Substitutions in a minibinder against a bacterial HotDog protein

The starting design is an 83-residue minibinder that lays an N-terminal loop and two helices against a bacterial HotDog ACOT-type domain-containing protein. All structures and binding effects here are computed predictions, not experimental findings.

Target: MEELDKGKEFKGRTVGHSAIEMAQLMLPHQTNPAGFVHGGELMKLMDNAAGVVAARHSRANPVTAMIEDINFLNPVHVGDLVLVHGKITFTSRSSMEIRIEVEAENLLTGKRLPALTAYYVMVAVSLEGKSVEVPPLIVITEEEERLFNEGLDKYQARKAKSGK

Starting binder: HRRLFGESPEETEREFAENRREFLEAAEEVLRELEEELEENADEYTPEERAAKISRVENNVEKQLAFMEQELRDFRERVRAAR

The binder's loop runs beside target Arg59 and Glu133. Helix 1 crosses target Phe10, Pro136 and Ile138, while helix 2 stretches from target Ile140 to Lys159. Each mutant is made from, and compared with, the parent sequence, meaning the best design so far.

1. Problem: Binder Arg21 in helix 1 has no lasting target contact, and Glu71 in helix 2 hydrogen-bonds to target Tyr155. What does R21K+E71Q do? Solution: The pair is disfavored by the calculation, and no reliable bound structure emerges. Removing the charge at 71 may matter, but the two effects cannot be separated.

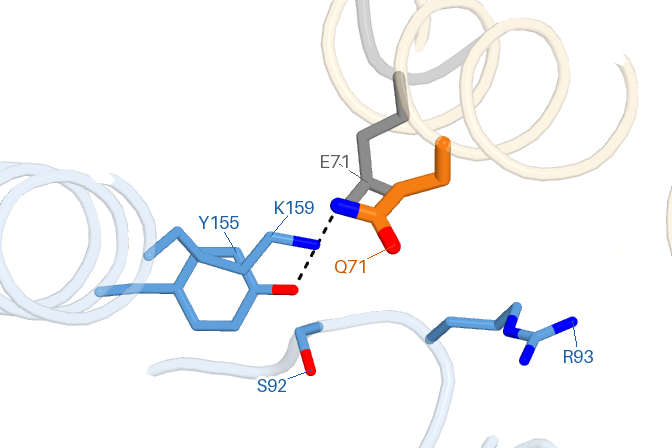
E71Q near target Arg93, Tyr155 and Lys159, with the old side chain gray, the new one orange and target residues blue. In every panel, a dashed line is a polar contact in that particular model; some don't hold up in repeat predictions, and the text doesn't count them.

2. Problem: Binder Phe67 in helix 2 rests against target Phe90, Ser92, Leu152 and Tyr155. How does F67Y fare? Solution: The calculation is indifferent, so the parent stays. Tyrosine keeps only target Leu152 and Tyr155, and binder Asp74 loses its salt bridge to target Lys159. The retained ring probably suffices.

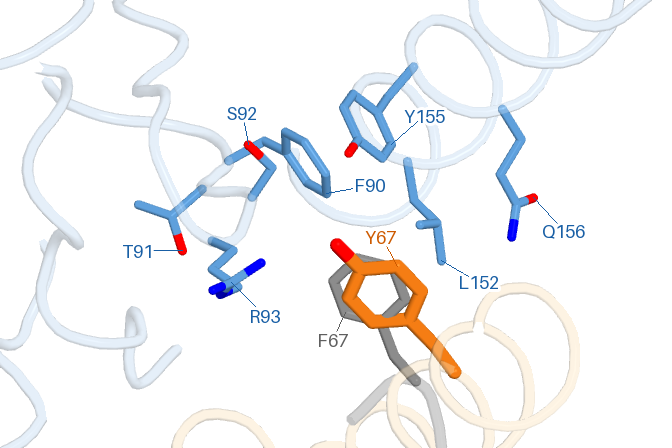
F67Y among target Phe90, Ser92, Leu152 and Tyr155.

3. Problem: Binder Phe23 in helix 1 covers target Pro136 and Ile138. What follows from F23Q? Solution: The calculation strongly disfavors it and cannot place the binder with confidence. A polar amide is probably a poor cover for this nonpolar patch.

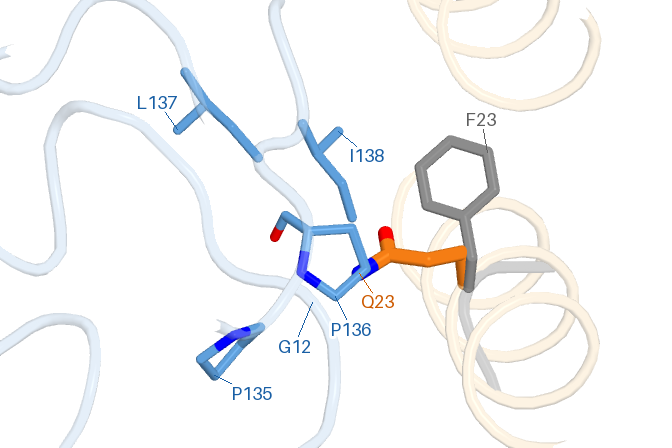
F23Q, overlaid on the parent's pose, beside target Pro136 and Ile138.

4. Problem: Binder Phe67 meets the patch around target Leu152, and Asp74, further along helix 2, pairs with target Lys159. What about F67Y+D74H? Solution: This mutant is heavily disfavored, with no dependable pose. Since F67Y alone is neutral, suspicion falls on His74 or the combination. The salt bridge cannot be the whole explanation, because F67Y loses it harmlessly.

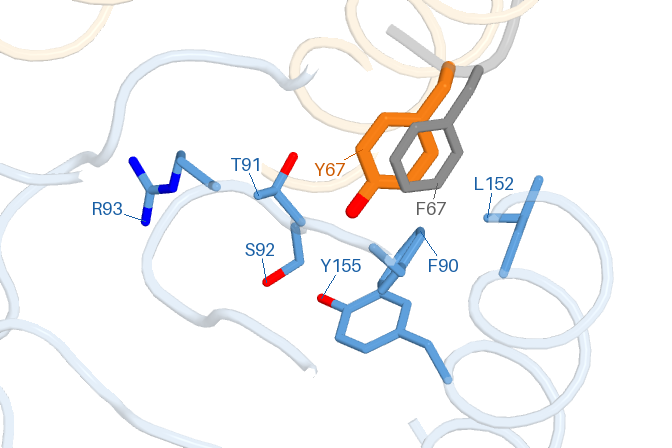
F67Y in the double mutant, with target Phe90, Leu152 and Tyr155.

5. Problem: Binder Glu29 in helix 1 only grazes target Lys11. What is the effect of E29L? Solution: Predicted binding is essentially unchanged. Leucine reaches target Phe10 and Lys11, but binder Arg2 and Arg3 lose backbone hydrogen bonds, perhaps offsetting the added packing.

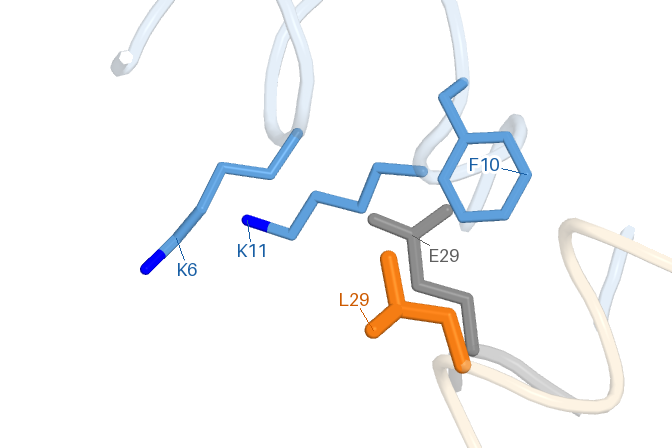
E29L beside target Phe10 and Lys11.

6. Problem: Binder Ala26 in helix 1 sits against target Lys11 and Gly12, while Glu71 bonds to target Tyr155. How does A26Y+E71W compare? Solution: It is sharply disfavored by the calculation, and its placement is uncertain. A large ring may crowd the target loop at 26, or tryptophan may suit the polar contact at 71 poorly. Either could be responsible.

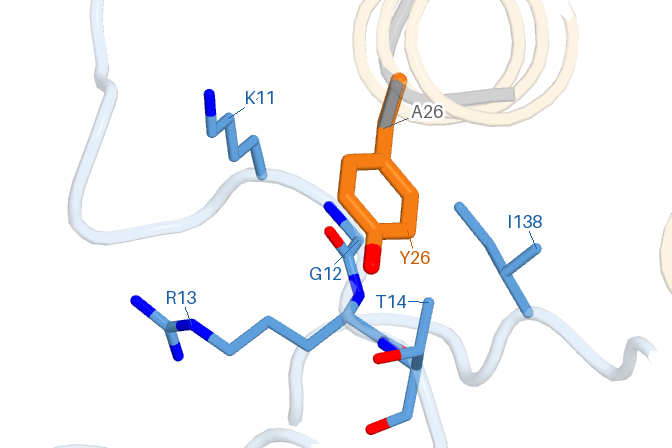
A26Y, overlaid on the parent's pose, near target Lys11, Gly12 and Ile138.

7. Problem: Binder Arg3 in the loop touches target Phe10 and holds target Glu133 through a salt bridge and a backbone hydrogen bond. Where does R3V lead? Solution: The calculation has no preference. Valine contacts target Lys130 instead, and neighboring binder Arg2 and Phe5 shed some contacts. The loop seems able to settle in more than one way.

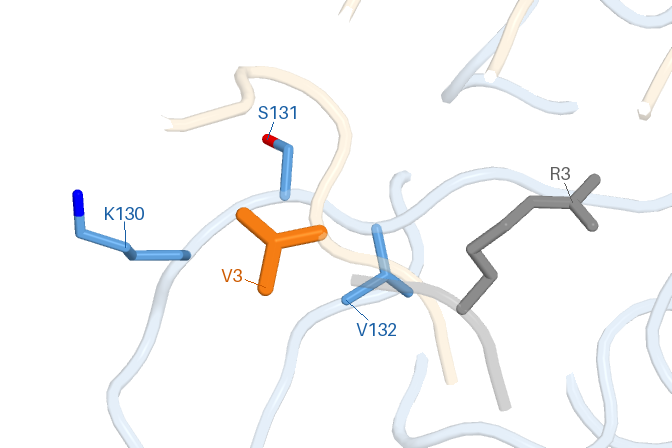
R3V near target Lys130 and Val132, with the old binder overlaid on the new pose.

8. Problem: Binder Gln64 in helix 2 hydrogen-bonds to the backbone of target Leu137 and touches target Phe148. What does Q64R bring? Solution: It is neither favored nor disfavored. The binder shifts, and arginine bonds to target Thr91 while touching target Pro136 and Phe148. Binder Asn60 gains a hydrogen bond as the loop loses some, suggesting an even trade.

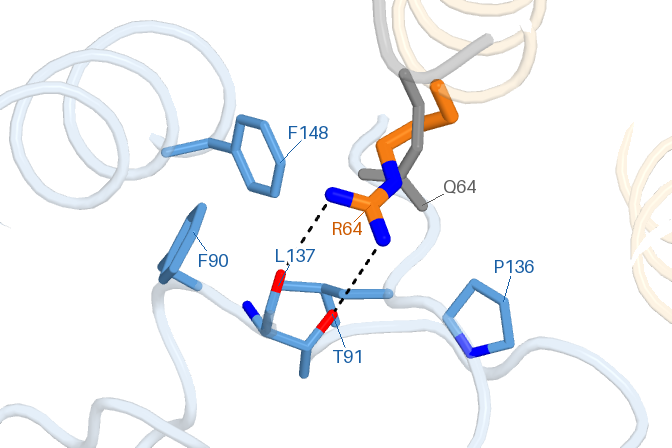
Q64R among target Thr91, Pro136, Leu137 and Phe148.

9. Problem: Binder Glu29 lies just within reach of target Lys11. How does E29Q fare? Solution: Again the calculation sees little difference. Glutamine finds no stable partner. With leucine also neutral, this position appears peripheral.

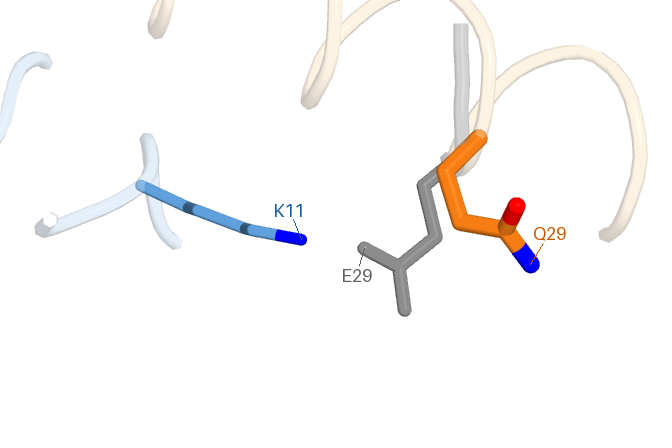
E29Q near target Lys11.

10. Problem: Binder Glu7 in the loop has no regular partner. Glu15 in helix 1 pairs with target Arg93 but lies near the like-charged target Glu133. What does E7D+E15Q do? Solution: The pair is favored by the calculation and becomes the parent sequence. Asp7 forms a salt bridge with target Lys130, Gln15 makes no persistent contact, and binder Glu71 gains a hydrogen bond to the backbone of target Arg93. The new bridge, relief of repulsion, or both could account for the gain.

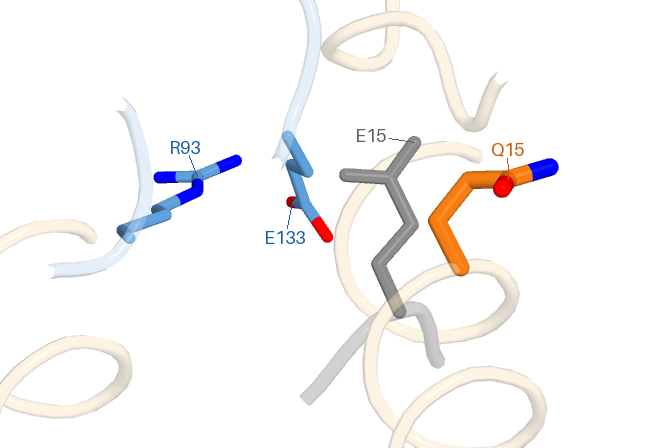
E15Q with target Arg93 and Glu133.

11. Problem: Binder Asn19 in helix 1 hydrogen-bonds to target Glu133. What comes of N19T? Solution: The calculation strongly favors it, and it joins the parent sequence. Threonine keeps the bond and adds contact with target Pro136. Its hydroxyl and methyl groups plausibly suit a spot where an acid adjoins a nonpolar ring.

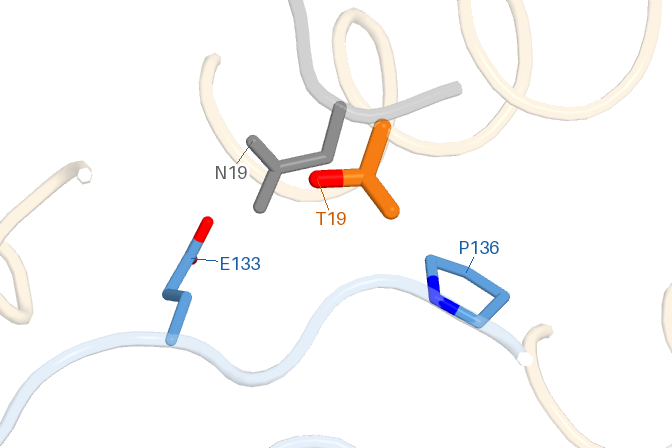
N19T beside target Glu133 and Pro136.

12. Problem: Binder Phe67 still lies against target Phe90, Ser92, Leu152 and Tyr155. How does F67N compare? Solution: This substitution is disfavored. Asparagine merely brushes target Leu152, and binder Glu71 loses its bond to target Tyr155. Given that tyrosine is tolerated, the site probably needs a large ring.

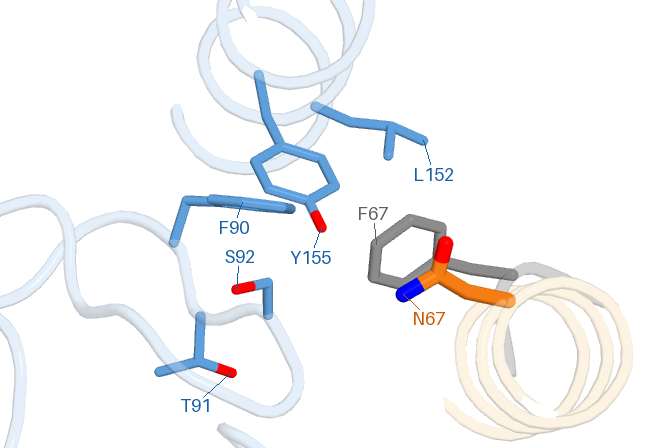
F67N facing target Phe90, Leu152 and Tyr155.

13. Problem: Binder Leu34 in helix 1 now touches target Leu4 and Phe10. What about L34I? Solution: The calculation rates the two about equally. Isoleucine retains only target Phe10, so the Leu4 contact seems to contribute little.

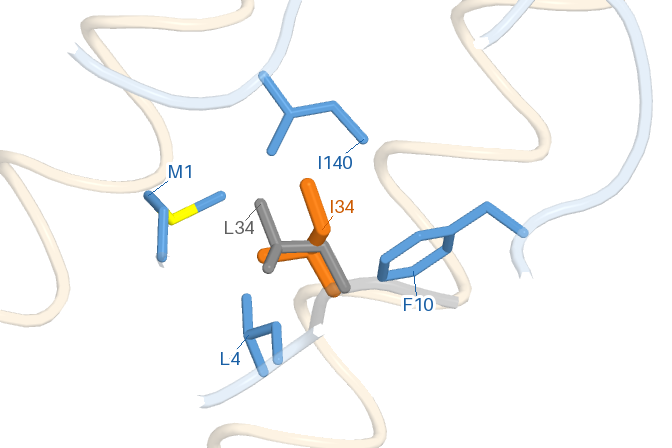
L34I near target Leu4 and Phe10.

14. Problem: Binder Arg56 in helix 2 lies along target Thr141 and Glu142 and forms a salt bridge with target Glu145. What follows from R56N? Solution: Predicted binding holds about level. Asparagine only skims those residues and target Ile140, so the salt bridge appears dispensable.

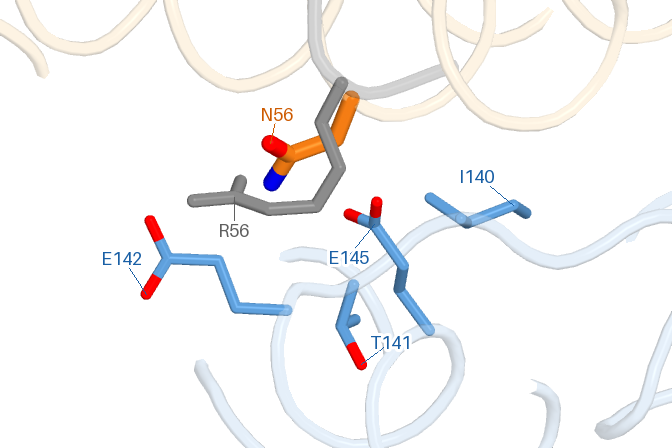
R56N beside target Ile140, Thr141, Glu142 and Glu145.

15. Problem: Binder Leu38 in helix 1 makes no sustained target contact. What does L38Y do? Solution: The calculation leans neither way. Tyrosine also stays clear of the target, which probably explains the result, although minor contacts change elsewhere.

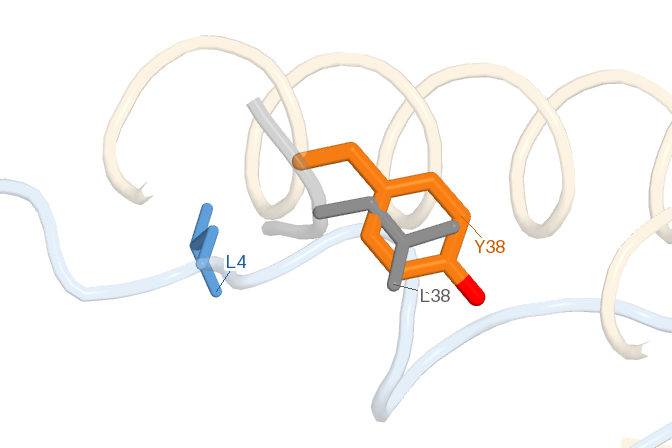
L38Y with target Leu4.

16. Problem: Binder Arg56 faces target Glu142 and Glu145. How does R56E fare? Solution: It is strongly disfavored by the calculation, leaving no trustworthy pose. Since neutral asparagine is tolerated, the likely cause is repulsion from the target's run of glutamates, rather than the missing bridge.

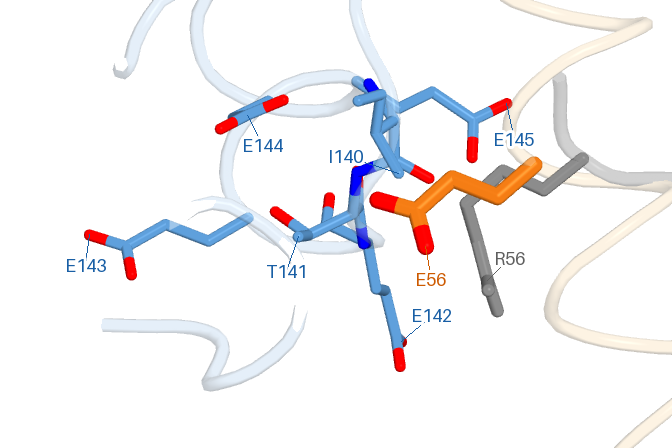
R56E, overlaid on the parent's pose, near target Glu142 through Glu145.

17. Problem: In the current parent, binder Ala26 lightly touches target Ile138. What is the effect of A26S? Solution: The calculation favors it, and it is carried forward. Serine hydrogen-bonds to the backbone of target Gly12 and nestles against that residue and target Ile138. Binder Arg2 and Lys63 gain contacts, though Thr19 loses its bond to target Glu133. A small hydroxyl probably reaches the backbone without crowding it.

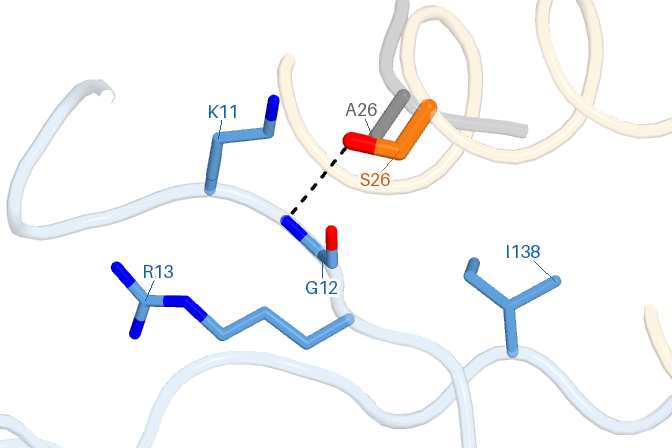
A26S between target Gly12 and Ile138.

18. Problem: Binder Phe16 in helix 1 leans on target Arg93, while Glu71 now engages both target Tyr155 and Lys159. What does F16Y+E71N do? Solution: The pair is heavily disfavored. The binder shifts, Tyr16 only grazes target Glu133, and Asn71 has no steady partner. Losing either set of contacts could explain the result.

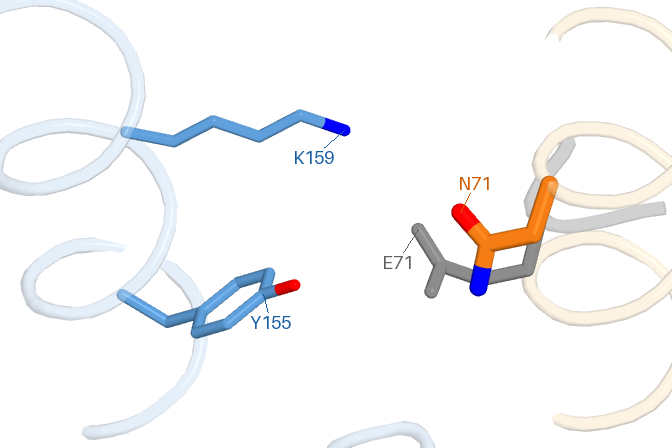
E71N near target Tyr155 and Lys159.

The best design is mutant 17, carrying E7D+E15Q+N19T+A26S. The calculation strongly favors it over the start and models its interface with confidence.

Final binder: HRRLFGDSPEETERQFAETRREFLESAEEVLRELEEELEENADEYTPEERAAKISRVENNVEKQLAFMEQELRDFRERVRAAR

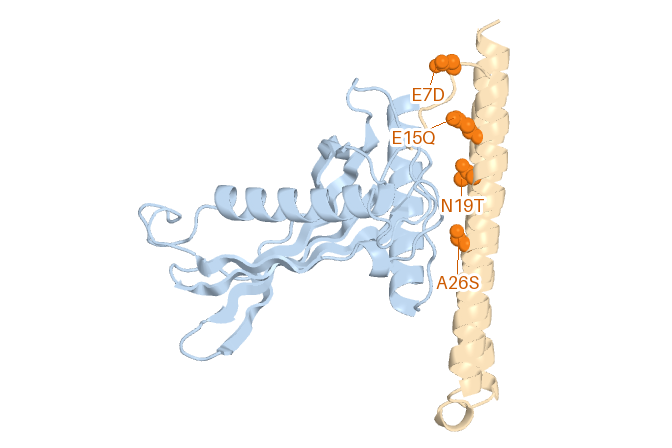
The final complex, with the target pale blue, the binder pale orange and the substituted side chains as orange spheres.

What does this target want? The predictions favor large nonpolar rings at binder position 23, over target Pro136 and Ile138, and at 67, against target Leu152 and Tyr155. They favor threonine at 19, beside target Pro136, and serine at 26, bonding to the backbone of target Gly12. Asp7 and Gln15 are supported only as a pair; in the final model Gln15 hydrogen-bonds to target Arg93.

Glu71 and Asp74, facing target Lys159, and Phe16, against target Arg93, are worth keeping, although each was changed only alongside another substitution. Binder positions 3, 29, 34, 38 and 64 tolerate the replacements tried. The predictions argue against polar amides at 23 or 67, against an acid at 56 facing the target's glutamates and, less certainly, against bulk at 26.